Minibinder variants against a MafI family immunity protein

The target was a MafI family immunity protein from Gammaproteobacteria.

Target sequence: MDILKINYISEADVTLFDIRLSESEVIIYADCLNYVLSHLSDEQIYEKTECSNQKELSHYLEDLKTLIKSMEHKSYLPDRYKDL

Starting binder sequence: SAIEALLKRLWRAFGNVFNEYLPVVSRKGVTAEEIEEAIRAAEDQLEITEEVIRIIEEFAEDPEDKAKYLRRAKKDQRKLKRLILLLKLKQAQ

The predicted pose of the binder on its target:
Amino acid sequence: MDILKINYISEADVTLFDIRLSESEVIIYADCLNYVLSHLSDEQIYEKTECSNQKELSHYLEDLKTLIKSMEHKSYLPDRYKDL
Amino acid sequence: SAIEALLKRLWRAFGNVFNEYLPVVSRKGVTAEEIEEAIRAAEDQLEITEEVIRIIEEFAEDPEDKAKYLRRAKKDQRKLKRLILLLKLKQAQ
Repeated sequence: MDILKINYISEADVTLFDIRLSESEVIIYADCLNYVLSHLSDEQIYEKTECSNQKELSHYLEDLKTLIKSMEHKSYLPDRYKDL
Repeated sequence: SAIEALLKRLWRAFGNVFNEYLPVVSRKGVTAEEIEEAIRAAEDQLEITEEVIRIIEEFAEDPEDKAKYLRRAKKDQRKLKRLILLLKLKQAQ
């Protein structure tokens, strides 16, 4: 992960990051989110993570899958992602 | 307790609003009206969450429960402020 830019938005007290991720990092993060979804309940996800429930976490996973789907060269992807 | 049962219902309402409008941030082809509705709903839920924080601060009796409830409500507040920002950035594009 490479940090390209950091912006603090005082009105909302929020920091935004512009970052560069490799496809390897995106796949790793997608695998981690899928593991959490497969093993934790809504209540456990709320307690142990920033997410509110499985549905919210699955939205972030789908965002990562969309990045994988957008890859031009997919020949070395794990089988679990080759049909995206 | 009655307070805990009420808070659990309110936290479920938060989750429903957040999950309904989070996809608007990343989805392509979202109309200006859809973005406006999402902002309005998130702002309404933020106001409710801020009132929940005030209720916990005033009425929660047990210090451990109070700290737990505040941590949860402040997490919801932070998430809604972030959602509103992301929706407003999308609106400006």

All structures and outcomes here were computed, so each verdict on binding is a prediction and none comes from an assay.

Variant 1. For N19→K, the predicted strength of binding shrank sharply relative to the starting binder, which served as the reference, meaning the best design so far. In the reference, N19 on binder helix 1 made a hydrogen bond to target N53 and rested against target K55. The variant could not be placed on the target with confidence, so the contacts of the new lysine were unknown. Lysine is longer than asparagine and positively charged, and a plausible reading was that it crowded the site or was repelled by target K55. N19 was kept.

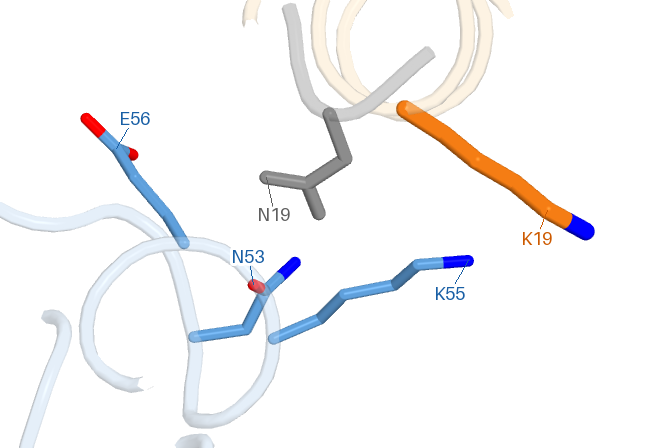
Binder N19→K beside target N53, K55 and E56, with the old side chain in gray, the new one in orange and the target's residues in blue. These views use one predicted model apiece and draw its polar contacts as dashes; only those that persist from model to model count as bonds in the text.

Variant 2. My read on S26→R was a probable loss in predicted affinity. S26, further along binder helix 1, had made a hydrogen bond to target D63. Arginine can in principle form a salt bridge with aspartate, but no reliable bound arrangement emerged to show such a pair. Since a serine already reached target D63, the gap may have been too short for the much longer side chain. The reference was unchanged.

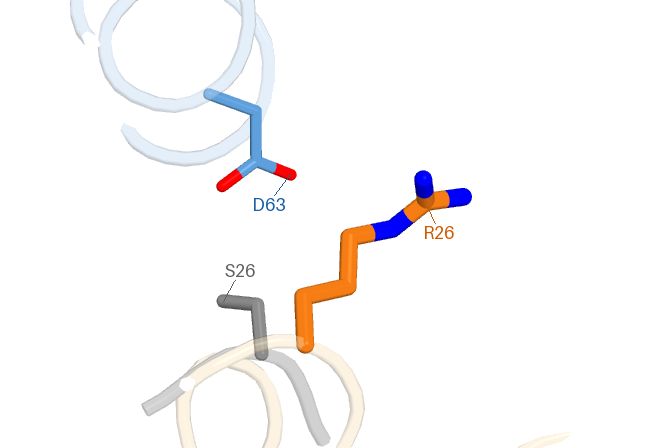
Binder S26→R, shown with target D63.

Variant 3. The K79→M variant was predicted to bind the target far less avidly than the reference. K79 on binder helix 3 had donated a hydrogen bond to the backbone of target E50 and formed a salt bridge with target E56. With methionine there, the binder's position on the target became uncertain. Methionine keeps much of lysine's length and flexibility but lacks its charged amino group, so the result suggested that this site depended on the polar tip of the side chain. The replacement was dropped.

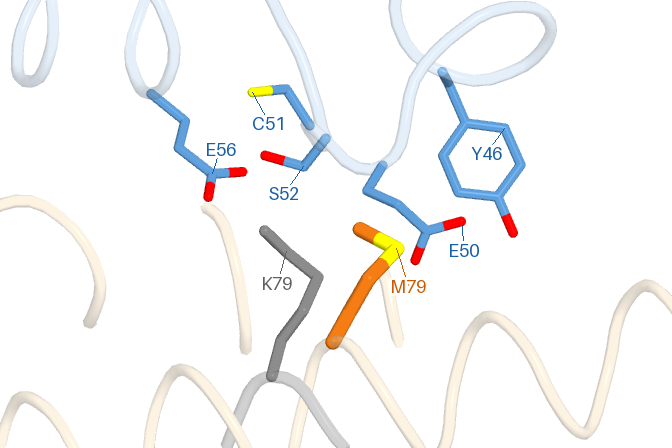
Binder K79→M among target Y46, E50, C51, S52 and E56.

Variant 4. L22→Y amounted to a downgrade to modelled binding. L22 on binder helix 1 had lain against E56, H59 and Y60 on a target helix, where a leucine can cover parts of the two rings and the hydrocarbon portion of the glutamate. The tyrosine variant gave no trustworthy complex to inspect. I inferred that its larger, rigid ring and polar hydroxyl suited this patch less well than a compact aliphatic group. L22 stayed.

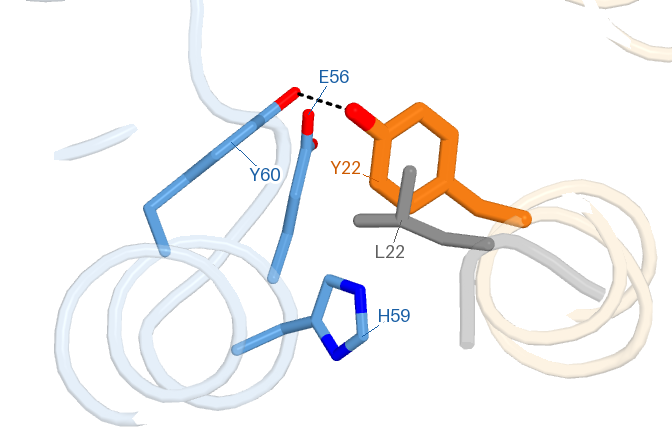
Binder L22→Y against target E56, H59 and Y60.

Variant 5. With K79→H, the binder was expected to bind much less tightly. The lysine's links to the target E50 backbone and the target E56 carboxylate were again at stake, and again the variant had no well-defined placement. Histidine can form hydrogen bonds, but it is shorter than lysine and mostly uncharged near neutral pH. Taken with the methionine result, this suggested that neither length nor polarity alone was enough, and that the site favored a positive charge on a long side chain. K79 was retained.

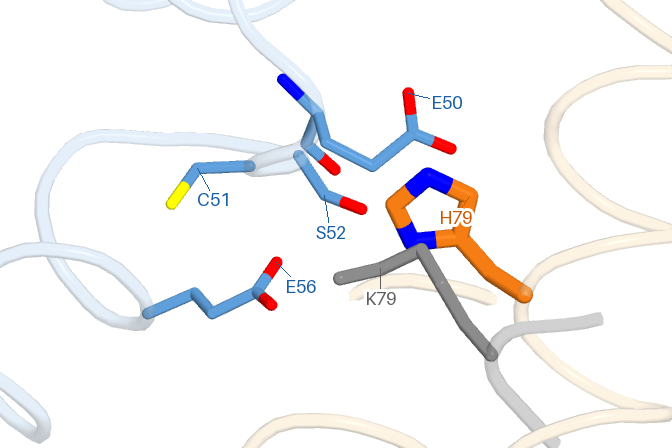
Binder K79→H, shown with target E50, C51, S52 and E56.

Variant 6. For the D76→R variant, the computed strength of binding shrank. D76 on binder helix 3 had only grazed target Y46, and the arginine variant was docked too uncertainly for new contacts to be read. So faint an original contact did not explain the loss. The replacement both reversed a charge and added bulk, either of which might have disturbed the approach to target Y46 or the binder's own nearby basic residues. It was not carried forward.

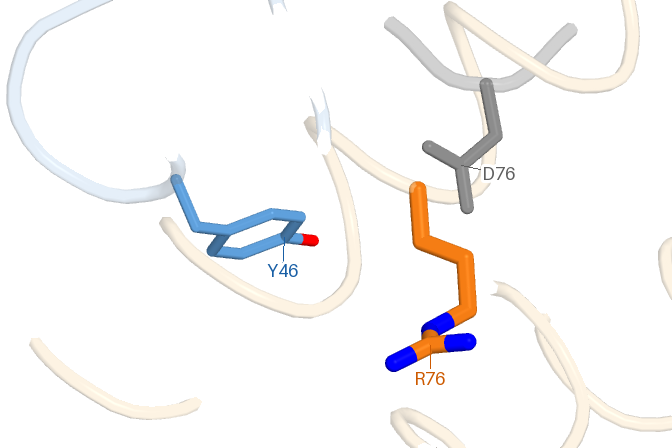
Binder D76→R next to target Y46.

Variant 7. I read L22→R as a probable loss in modelled affinity. The replacement removed the leucine that had sat against target E56, H59 and Y60, and no dependable complex was obtained. Arginine might have paired with target E56 or stacked on a ring, but no such benefit was evident. Tyrosine and arginine are both larger and more polar than leucine, which pointed to a preference for a medium-sized nonpolar side chain here. The reference kept its leucine.

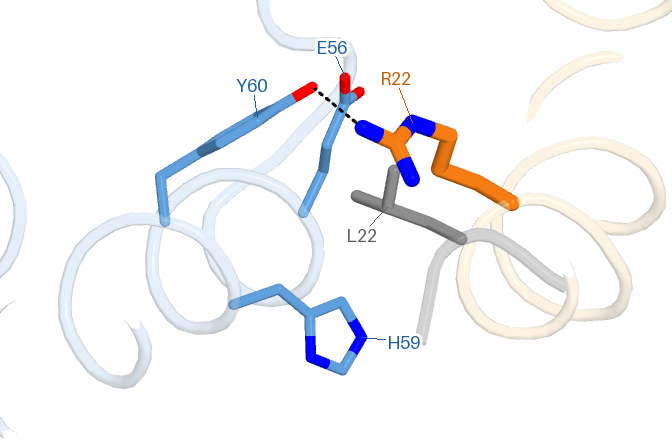
Binder L22→R alongside target E56, H59 and Y60.

Variant 8. The L85→E variant was predicted to bind less avidly than the reference. L85, toward the end of binder helix 3, had nestled against target I9, A12, V14 and L16, all of them nonpolar. Where the glutamate would sit could not be established. Burying a carboxylate on such a patch would strip it of water without supplying a polar partner, a likely reason for the decline. The starting binder remained the reference.

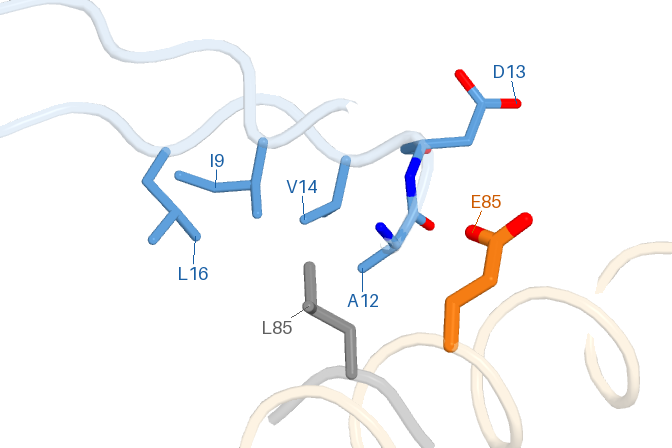
Binder L85→E near target I9, A12, D13, V14 and L16.

Variant 9. G15→S came out as a neutral replacement for predicted binding. G15 on binder helix 1 had made only glancing contact with target N53, whereas the serine formed a hydrogen bond to it. Elsewhere, binder R82 came to rest on target V14. The added contacts brought no clear advantage, perhaps because a hydrogen bond between surface groups largely replaces bonds that both already make with water. The serine was tolerated but not adopted.

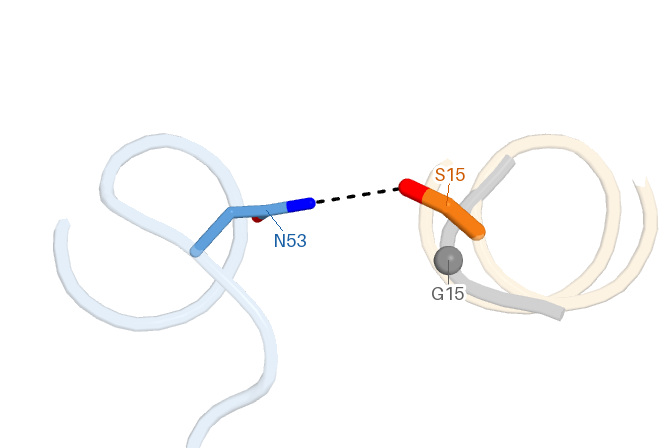
Binder G15→S, shown with target N53.

Variant 10. With K75→F, the binder was expected to bind about as tightly as the reference. K75 on binder helix 3 had made hydrogen bonds to the backbone of target Y46, T49 and E50, and had also leaned on E50. Phenylalanine gave up those bonds and laid its ring against target Y46, E50 and S52. The hydrogen bond from binder N19 to target N53 disappeared as well. The broader packing may have offset the lost polar contacts, so this position seemed to accept two quite different chemistries. The reference kept K75.

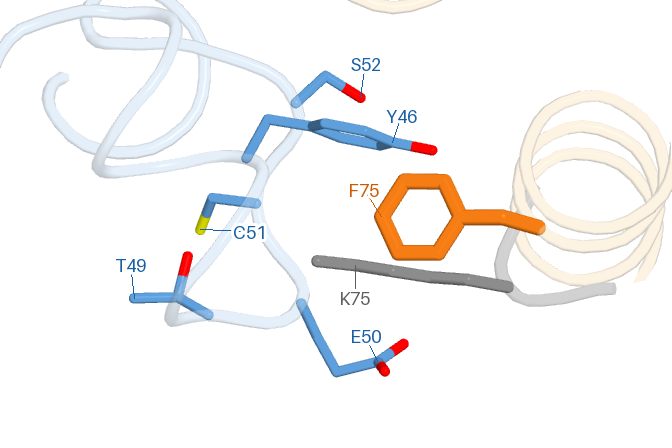
Binder K75→F among target Y46, T49, E50, C51 and S52.

Variant 11. For the L85→V variant, the predicted strength of binding grew. Where leucine had reached target I9, A12, V14 and L16, valine contacted only target V14, and binder R82 now settled against that residue too. The smaller footprint did not by itself account for the gain. One possibility was that valine, which unlike glutamate kept the site nonpolar, let helix 3 sit more comfortably against the target. This variant became the reference.

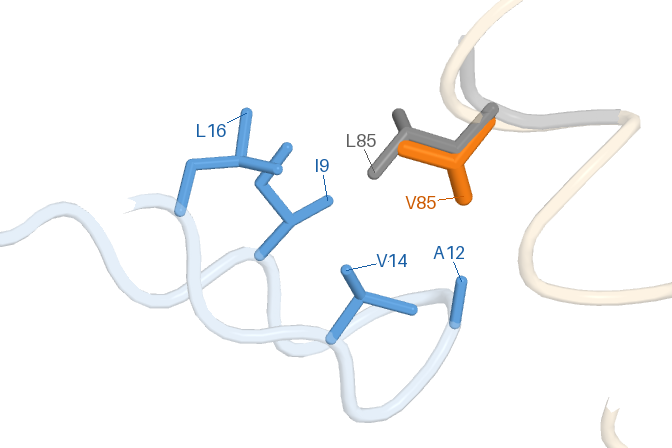
Binder L85→V beside target I9, A12, V14 and L16.

Variant 12. My read on R82→N was a probable gain in computed affinity over the new reference. R82 on binder helix 3 had touched target V14 and E50 and formed a salt bridge with the latter. Asparagine kept only the contact with target V14, but binder K79 gained a hydrogen bond to target S52, and binder V85 now reached target L16. I inferred that the salt bridge was dispensable and that a shorter side chain allowed its neighbors to engage more fully. The reference now carried R82→N + L85→V.

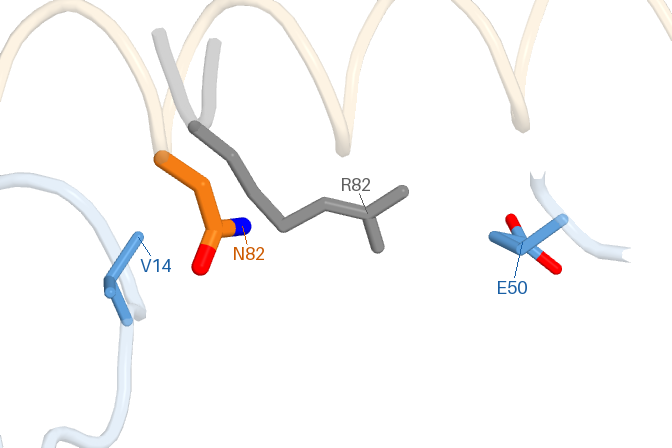
Binder R82→N, shown with target V14 and E50.

Variant 13. The K79→A variant was expected to bind far less avidly than the reference. K79 had held the target through hydrogen bonds to the E50 backbone and to S52, along with the salt bridge to E56. Alanine made no lasting contact with the target, and a new salt bridge between binder R78 and target D13 did not make up the difference. Like methionine and histidine, alanine could not supply a long, positively charged donor, which was the simplest explanation for all three results. K79 was kept.

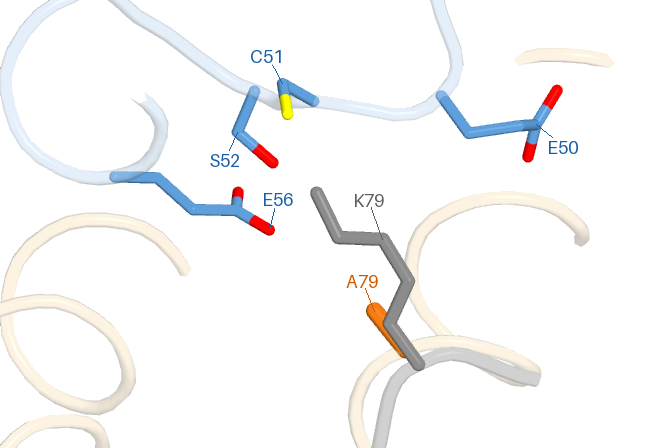
Binder K79→A near target E50, C51, S52 and E56.

Variant 14. N82→V was best thought of as neutral for modelled binding. Valine lay against target V14 as the asparagine had, while binder V85 lost its contact with target L16. Exchanging an amide for a hydrocarbon made little difference, which suggested that compact size mattered more than polarity at position 82. The reference retained N82.

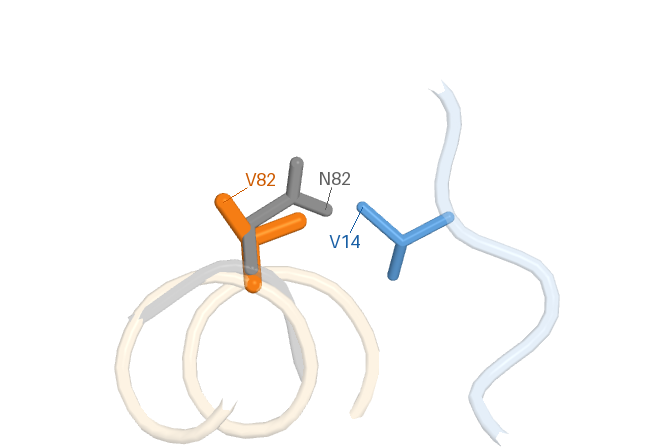
Binder N82→V next to target V14.

Variant 15. With N82→T, the binder was expected to bind about as tightly as before. Threonine only brushed target V14, against which the asparagine had packed, so that contact appeared to contribute little. The similar results for asparagine, valine and threonine supported the idea that the earlier gain at this position came from removing arginine. The reference was unchanged.

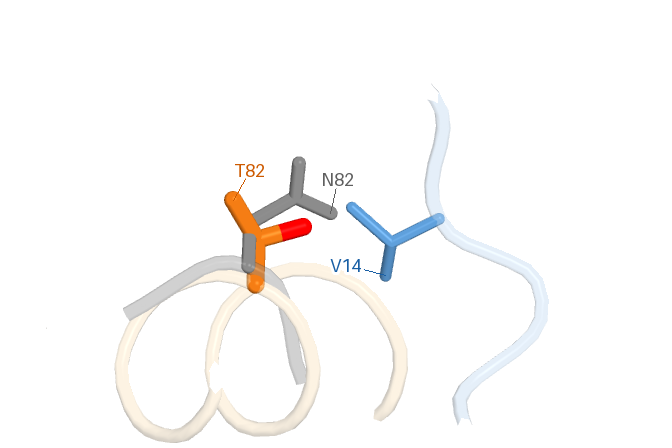
Binder N82→T, shown with target V14.

Variant 16. For the binder's F14→V variant, the predicted strength of binding grew greatly. Position 14 on binder helix 1 only skimmed target S52, whether it held phenylalanine or valine. The contact changes lay elsewhere: binder W11, about one helical turn away, gained packing against target D42, E43 and Y46, while binder R72 stopped packing against target Y46. The bulky phenylalanine had perhaps kept the tryptophan from lying against the target, which would make the benefit indirect. The replacement was carried forward.

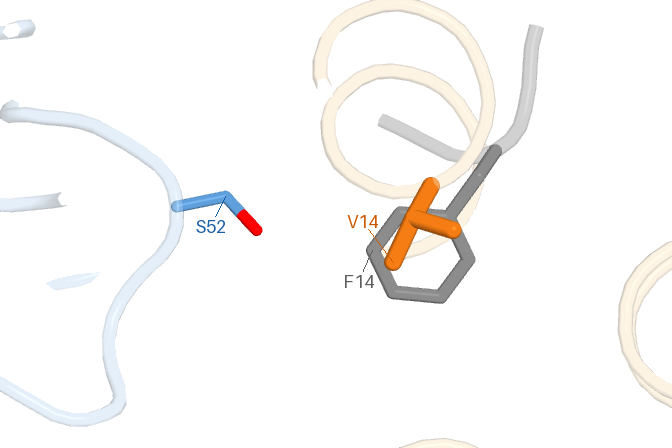
Binder F14→V beside target S52.

The best design overall was variant 16, carrying F14→V + R82→N + L85→V. It was predicted to bind far better than the starting binder, and its interface was modelled with confidence.

Final binder sequence: SAIEALLKRLWRAVGNVFNEYLPVVSRKGVTAEEIEEAIRAAEDQLEITEEVIRIIEEFAEDPEDKAKYLRRAKKDQRKLKNLIVLLKLKQAQ

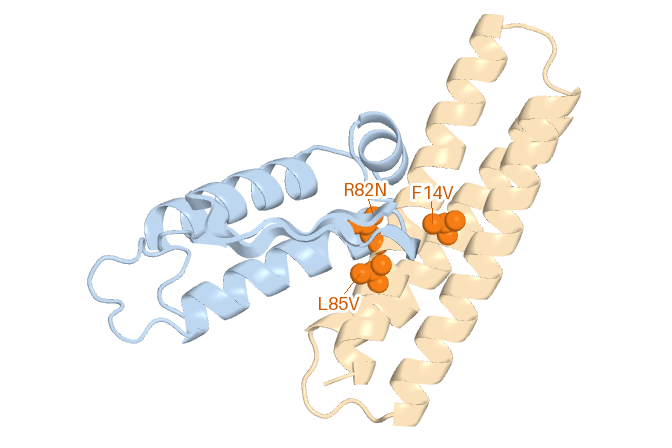
The whole final complex, with the target in pale blue, the binder in pale orange and the side chains that differ from the start as orange spheres.

Against this target, the predictions most clearly favored a lysine at binder position 79, where it reached the target's E50 backbone, S52 and E56. Methionine, histidine and alanine were all very costly there. Around it in the final model, binder K75 bonded to the backbone of target Y46 and T49, binder D76 bonded to target Y46, and binder R78 paired with target E50. Position 75 also accepted phenylalanine, whereas arginine at 76 was disfavored. Further along helix 3, the predictions favored a compact residue over arginine at 82, and a small nonpolar residue at 85 facing target V14 and L16, where glutamate fared poorly.

On binder helix 1, they favored asparagine over lysine at 19 beside target K55, leucine at 22 against target H59 and Y60, and serine at 26 for target D63. They also favored valine over phenylalanine at binder position 14, apparently to make room for binder W11 on target D42, E43 and Y46. Binder F18 and P23 rested on target E56 and H59 respectively, but like W11 they were never varied, so their importance was inferred only from contacts. Overall, the predictions favored keeping the central lysine and trimming bulk at selected positions, and they disfavored introducing long, positively charged side chains at 19, 22, 26 or 76, even where an acidic target residue lay close by.